# Shaping a nanobody against an HPt domain

Our target is the HPt (histidine-containing phosphotransfer) domain-containing protein from Halarsenatibacter silvermanii.

Target sequence: MQLIFVNNFLRGDYMADDSAGEFVVNVDKDLKDLIPMFMENRSSDIGNFKEMLKNDNFDEIEELAHKIKGSGGSYGFDRMTELAREIEKAAECRNEDRIAELIAEFEEHLNKVEIVYE

Starting nanobody, numbered sequentially along the chain: QVQLQESGGGLVQPGGSLRLSCAASGDISGISLYGWYRQAPGHQRELVAVKESDDNEEYTESVKGRFTISRDNARKMVYLQMNSLKPEDTAVYYCNAIDISDWGGYRKVEHYWGQGTQVTVSS

Predicted starting complex, target first:
């Protein structure tokens, strides 16, 4: 019986983590020129978020998150828009621990995103 | 059809200021973004600034704090205020408008360009 460990087979192949697609962003090739500036500004925003949180500047966090929420959707960066919306909400509530968690998720997404031009 | 015409370029000394204007004509109701690009001799065209909404603008790092993009929807105008100009800012500046339409899950992008205006920063 070669399948005594069906659980391992299913876990290894069948139940593989499906998160690989969550970092793929499809961008219209005619928007390619905007992407370097967009990505550079989001990297700067992460640094700004960290400094604002260190200084308890929740109103500034909310304002920056609001701006980020309004950008990137046109290019296909829906996950960043969702994270920015969550940061904005957490800043409205002054929830420091949640903001820190969300900033870390934002940074991870930015570092792992794979842009496919179509 | 959208047409764009830039003006306001010229010769200026380092540290000086210029205000570029872009007049848009035609049916601009579908325009999602306005932008300014620049191209120096021997270089690729580079994006300088983007304006998506009244409260949403972004800049390339080299111009942050010095340049301001704005729009006047009633007059169909887009502006680039350029302060503290440097020789490195010397380029032809192009106004850009982008129509991004989303139909049935498909996104279609169309760019419109002006003919450019020369900015020269020279001591």
């Amino acid at each position: 019986m070669q399948l005594i460990f069906v659980n391992n087979f299913l876990r290894g192949d069948y139940m593989a983590d499906d998160s690989a697609g969550e970092f793929v962003v499809n961008v219209d090739k005619d928007l390619k020129d905007l992407i370097p500036m967009f990505m550079e500004n989001r990297s700067s925003d992460i640094g700004n978020f960290k400094e604002m949180l260190k200084n308890d500047n929740f109103d500034e966090i909310e304002e920056l998150a609001h701006k980020i929420k309004g950008s990137g959707g046109s290019y296909g960066f829906d996950r960043m828009t969702e994270l920015a919306r969550e940061i904005e909400k957490a800043a409205e509530c002054r929830n420091e621990d949640r903001i820190a968690e969300l900033i870390a998720e934002f940074e991870e997404h930015l570092n792992k995103v794979e842009i496919v031009y179509e | 059809q959208v047409q764009l015409q830039e003006s306001g370029g010229g010769l200026v000394q380092p540290g000086g200021s210029l205000r570029l204007s872009c007049a848009a004509s035609g049916d601009i109701s579908g325009i999602s973004l306005y932008g300014w690009y620049r191209q120096a001799p021997g270089h690729q065209r580079e994006l300088v600034a983007v304006k998506e909404s009244d409260d949403n603008e972004e800049y390339t790092e080299s111009v942050k704090g010095r340049f301001t993009i704005s729009r006047d929807n009633a007059r169909k105008m887009v502006y680039l205020q350029m302060n503290s100009l440097k020789p490195e800012d010397t380029a032809v500046y192009y106004c850009n408008a982008i129509d991004i339409s989303d139909w049935g899950g498909y996104r279609k992008v169309e760019h419109y360009w002006g003919q450019g205006t020369q900015v020269t920063v020279s001591s």

Every structure and binding effect we discuss is predicted by computation, not measured at the bench.

## The CDR2 face

We begin with Asn56 to Ser in CDR2 and Trp103 to Arg in CDR3. Asn56 hydrogen-bonds to the backbone of target Gly70, while Trp103 has no lasting contact. Scored against the starting design, this candidate is predicted to bind better and becomes our baseline. Ser56 keeps that bond and adds one to target Ser71, and the binder's Glu52 gains backbone bonds to target Gly72 and Ser74. A smaller side chain may let the loop settle closer, though we cannot exclude a role for Arg103, which also makes no steady contact.

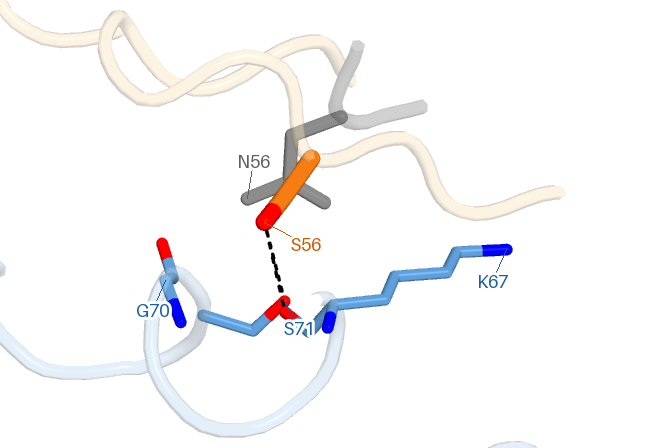
Asn56 to Ser near target Lys67, Gly70 and Ser71, with the old side chain gray, the new one orange and the target blue. Only one of the repeated predictions is pictured each time, with dashes for its possible hydrogen bonds; some don't hold up in repeat predictions, and the text doesn't count them.

Next come Val50 to Pro and Tyr59 to His. Val50 rests against target Leu34 and Met37, and the backbone of Tyr59 bonds to target Asn41. The predicted binding call is much weaker. Pro50 reaches only Met37, His59 loses the bond, and the binder's Leu47 slips off Met37. Proline may distort the strand, but either edit could be responsible.

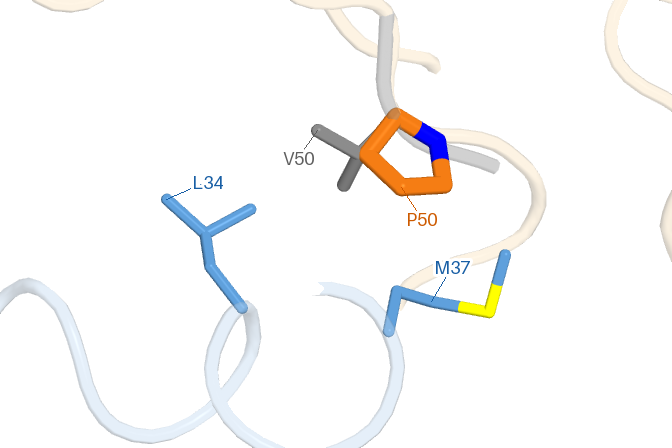
Val50 to Pro beside target Leu34 and Met37, with the old binder laid onto the new pose.

Now take Glu52 to Tyr with Glu58 to Asp. Glu52 contacts target Ser71, Gly72 and Ser74. Glu58 touches target Met37, bonds to Asn41 and Ser71, and forms a salt bridge with Arg42. This form is expected to grip more tightly, so we carry both edits forward. Tyr52 lies against target Ser71, Ser74 and Tyr75, hydrogen-bonding to the last, while the shorter Asp58 preserves the salt bridge. The ring plausibly adds buried surface while the charge pairing survives.

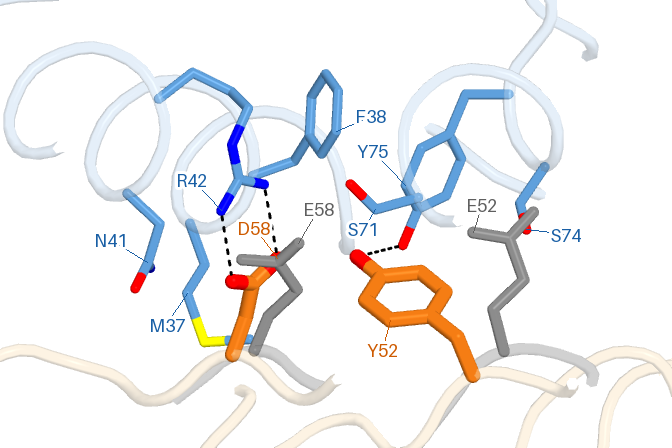
Glu52 to Tyr and Glu58 to Asp among target Asn41, Arg42, Ser71, Ser74 and Tyr75.

The next candidate combines Asp58 to Trp and Tyr59 to Met, at the residues meeting target Arg42 and Asn41. Against the baseline, its computed binding is far worse. The model cannot place this binder reliably, so we have no new contacts to read. Replacing a small acid with a bulky ring probably costs both the salt bridge and the fit.

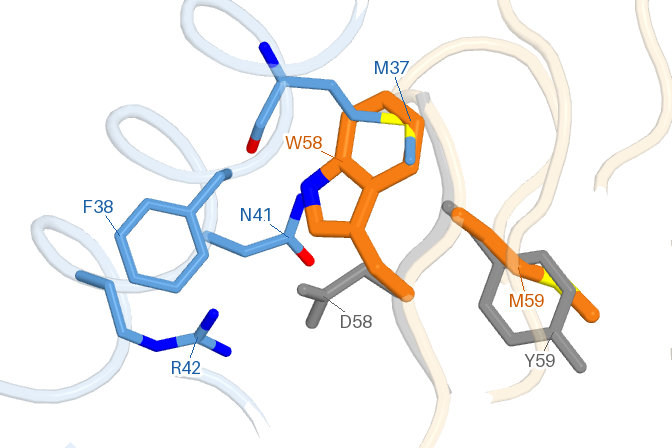
Asp58 to Trp and Tyr59 to Met near target Asn41 and Arg42, with the variant laid onto the earlier design's pose.

## CDR1 and target Tyr75

Here we try Leu33 to Ile in CDR1 and Asp99 to Arg in CDR3. Leu33 leans on target Tyr75, and Asp99 has no stable partner. The predicted call is essentially unchanged, and the baseline stays. Ile33 touches target Leu34 and Ser74 as well as Tyr75, while Arg99 finds no partner either. One hydrophobic side chain seems to serve about as well as the other.

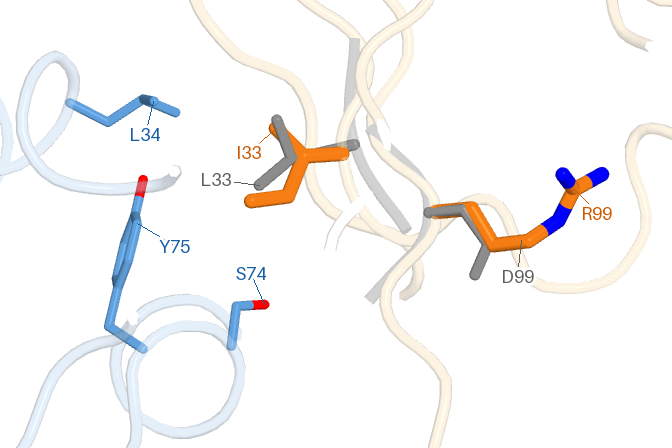
Leu33 to Ile and Asp99 to Arg, shown with target Leu34, Ser74 and Tyr75.

Pair Leu33 to Ile instead with Ile28 to Thr, at a CDR1 position with no regular target contact. This form is modelled to grip about as tightly as the baseline, which we keep. Ile33 again reaches target Leu34 and Tyr75, and Thr28 stays uninvolved. Touching more residues need not improve a prediction.

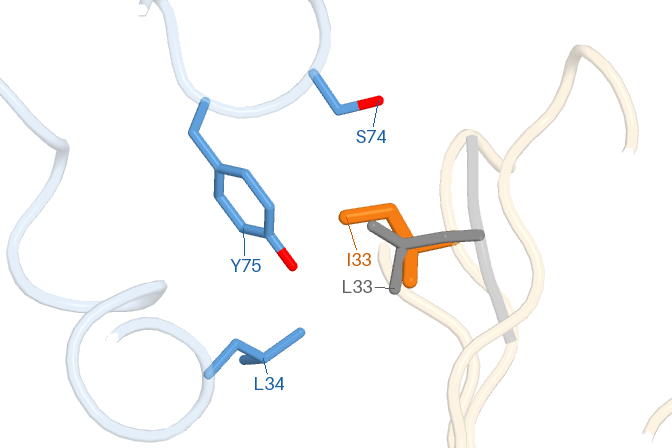
Leu33 to Ile beside target Leu34, Ser74 and Tyr75.

## Around target Asn41, Arg42 and Lys67

Back in CDR2, we have Ser56 to Trp and Asp58 to Asn. Ser56 sits against target Lys67, and Asp58 pairs with target Arg42. Compared with the baseline, predicted binding is far worse. Trp56 spreads over target Arg42, Leu64 and Lys67, and Asn58 bonds to Asn41, but the salt bridge and Tyr59's backbone bond disappear. Lost charge and added bulk may both contribute.

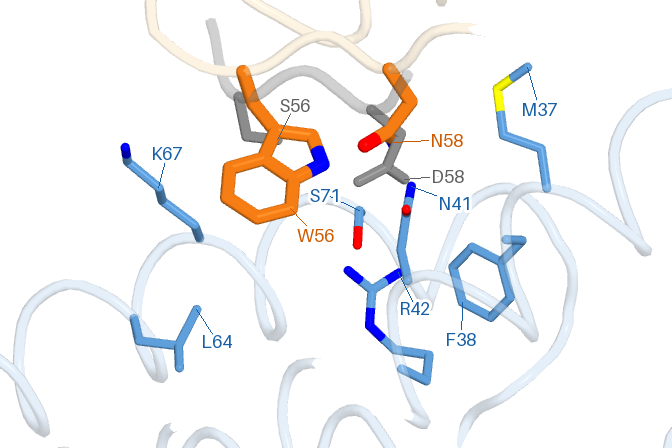
Asp58 to Asn and Ser56 to Trp near target Asn41, Arg42, Leu64 and Lys67.

Consider Tyr59 to Phe with Arg107 to Ala. Tyr59 holds target Asn41 through its backbone, while Arg107 in CDR3 only brushes target Asp28 and the stretch from Gly73 to Gly76. The computed call is about level, so neither edit is kept. Phe59 retains the backbone bond, and Ala107 just grazes Asp28. Apparently the hydroxyl and the long basic side chain are both dispensable.

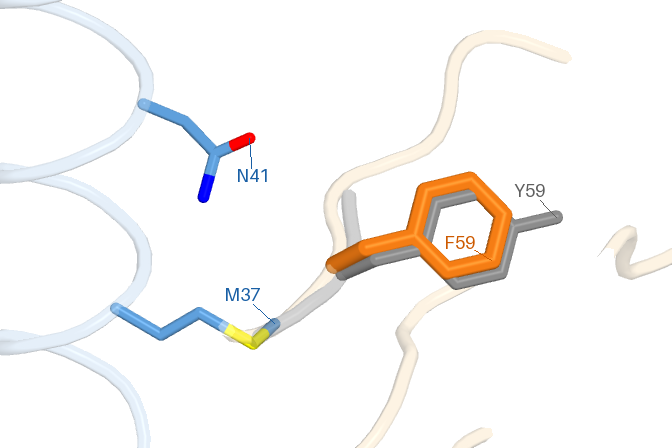
Tyr59 to Phe beside target Met37 and Asn41.

Then come Asp58 to Tyr and Tyr59 to Trp, again at the contacts with target Arg42 and Asn41. This form is predicted to grip far less tightly, and no trustworthy binding arrangement emerges. As before, an aromatic ring replacing the acid at 58 is a likely cause, although position 59 changes too.

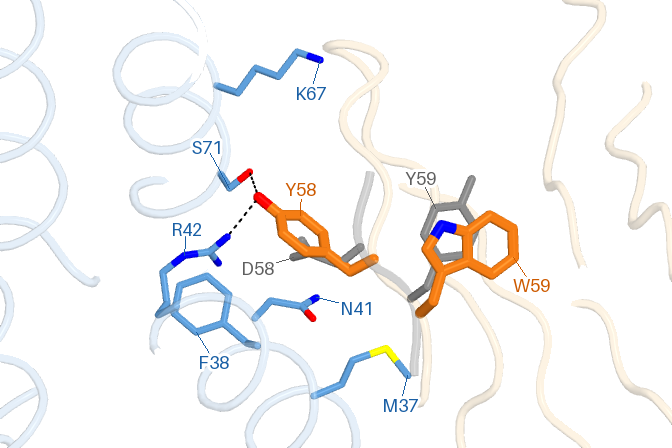
Asp58 to Tyr and Tyr59 to Trp near target Phe38, Asn41, Arg42 and Lys67.

Our next candidate is Glu57 to Asp alone, at a CDR2 residue with no persistent contact in the baseline. Its computed binding is judged roughly equivalent, and Glu57 stays. Asp57 makes a backbone hydrogen bond to target Lys67, without evident benefit. Either acid seems acceptable here.

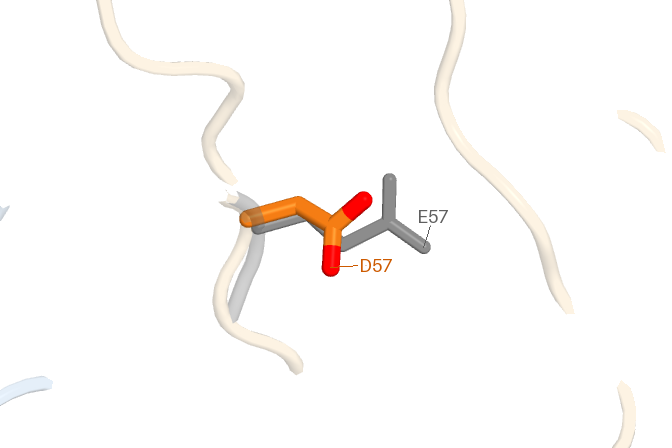
Glu57 to Asp, with no target residue close enough to be drawn.

Now we combine Ser56 to Trp, beside target Lys67, with Arg107 to Tyr, at the fringe of the interface. The predicted call is weaker. Trp56 touches target Arg42, Leu64, Lys67, Ile68 and Ser71, bonding to Ser71, yet the binder's Tyr52 loses contact with target Ser74. Tyr107 only skims target Asp28. Since Asp58 is retained and position 107 has tolerated alanine, bulk at 56 is the likelier culprit.

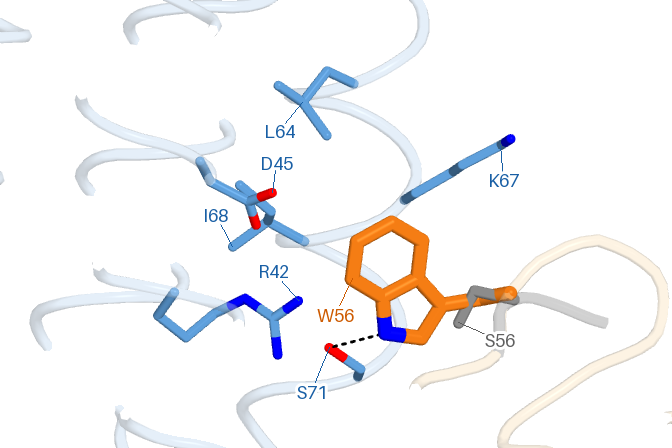
Ser56 to Trp among target Arg42, Leu64, Lys67, Ile68 and Ser71.

## The CDR2 turn and its surroundings

Take Asp54 to Glu by itself. Asp54 lies against target Gly70. This form is expected to grip more tightly and becomes the baseline. Glu54 has no steady contact of its own, but the binder's Asp55 gains a hydrogen bond to target His66, Val50 regains target Leu34, and Leu33 reaches target Ser74 as Tyr52 leaves it. The benefit looks indirect, perhaps a resettling of the loop.

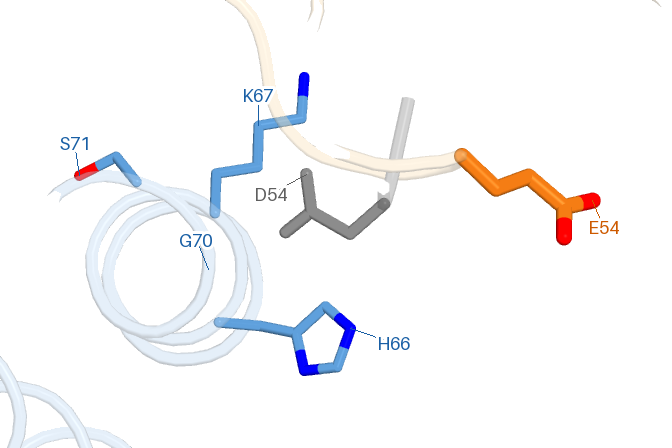
Asp54 to Glu near target His66, Lys67, Gly70 and Ser71.

On this background we test Leu33 to Ile alone, where Leu33 touches target Ser74 and Tyr75. Against the baseline, predicted binding is about the same, and leucine stays. Ile33 picks up target Leu34 while the binder's Val50 lets go of it, which looks like an even trade.

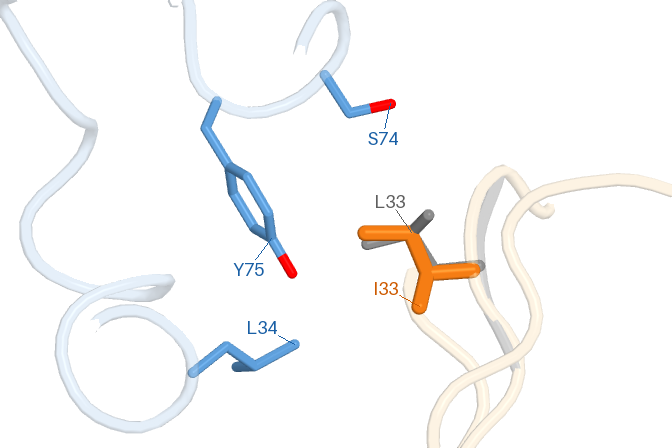
Leu33 to Ile against target Leu34, Ser74 and Tyr75.

Next are Asp55 to Ser and Asp58 to Asn. Asp55 bonds to target His66, and Asp58 bridges to target Arg42. The modelled call is much weaker. Ser55 only grazes His66 and Lys67, and the binder's Leu33 and Val50 lose contacts. Asn58 hydrogen-bonds to target Asn41 and Arg42, but neutral bonds probably cannot replace the charge pairing. With both acids gone, we cannot apportion the loss.

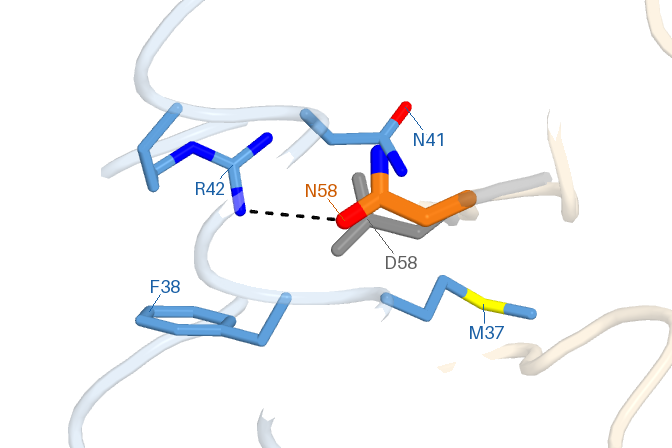
Asp58 to Asn beside target Met37, Phe38, Asn41 and Arg42.

We turn to Ser56 to Tyr and Tyr59 to Asn. Ser56 nestles against target Lys67 and Gly70, bonding to the Lys67 backbone, while Tyr59 bonds to target Asn41. This form is predicted to grip less tightly. Asn59 keeps its backbone bond, and Tyr56 makes new bonds to target Arg42 and Asp45. However, the bond to the Lys67 backbone goes, as does Asp55's to target His66. A large ring may be pushing the loop out of place.

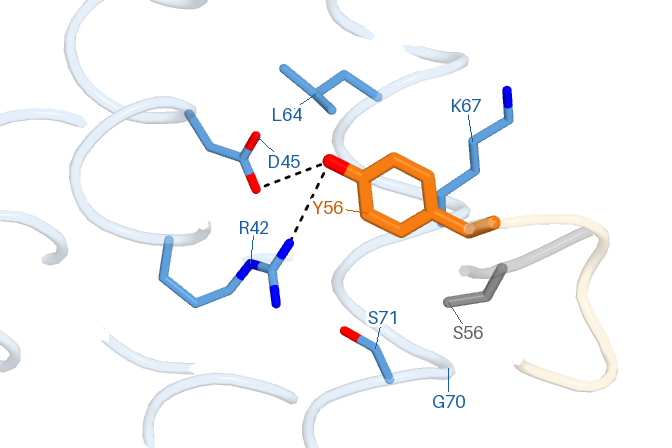
Ser56 to Tyr among target Arg42, Asp45, Leu64, Lys67 and Gly70.

## What this target asks for

The best design carries Glu52 to Tyr, Asp54 to Glu, Asn56 to Ser, Glu58 to Asp and Trp103 to Arg. It is predicted to bind far better than the start, with a confidently modelled interface.

Final sequence: QVQLQESGGGLVQPGGSLRLSCAASGDISGISLYGWYRQAPGHQRELVAVKYSEDSEDYTESVKGRFTISRDNARKMVYLQMNSLKPEDTAVYYCNAIDISDRGGYRKVEHYWGQGTQVTVSS

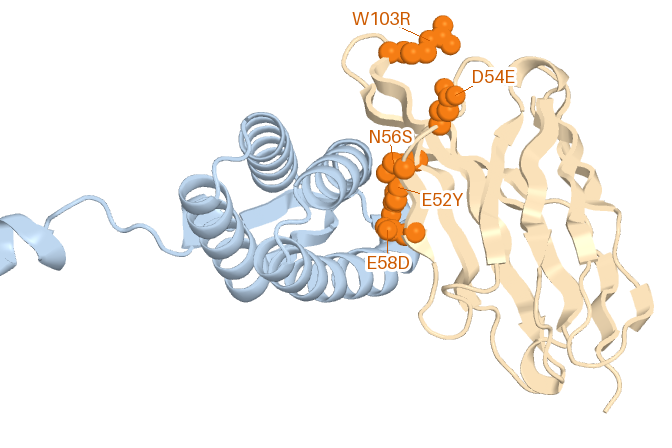
The final complex, with the target pale blue, the binder pale orange and side chains that differ from the start as orange spheres.

The predictions favor an interface centered on CDR2: an acid at 58 facing target Arg42, a small polar residue at 56 against target Lys67 and Gly70, and tyrosine at 52 meeting target Tyr75. Glutamate is preferred to aspartate at 54. In the final model, Asp55 bonds to target His66 and Glu57 forms a salt bridge with target Lys67. Position 59 holds target Asn41 through its backbone and accepts tyrosine or phenylalanine.

Alongside, the binder's hydrophobic Leu47, Val50, Ile98, Ile100 and Val109 cover the target's Leu31, Leu34 and Met37 patch, though this group is largely untested. Leucine or isoleucine at 33 suits target Tyr75.

The predictions discourage removing the charge at 58, placing large rings at 56 and, less certainly, putting proline at 50. Each was tried only alongside another edit, but the repeated pattern at 56 and 58 suggests that close fit and charge pairing matter more here than added bulk.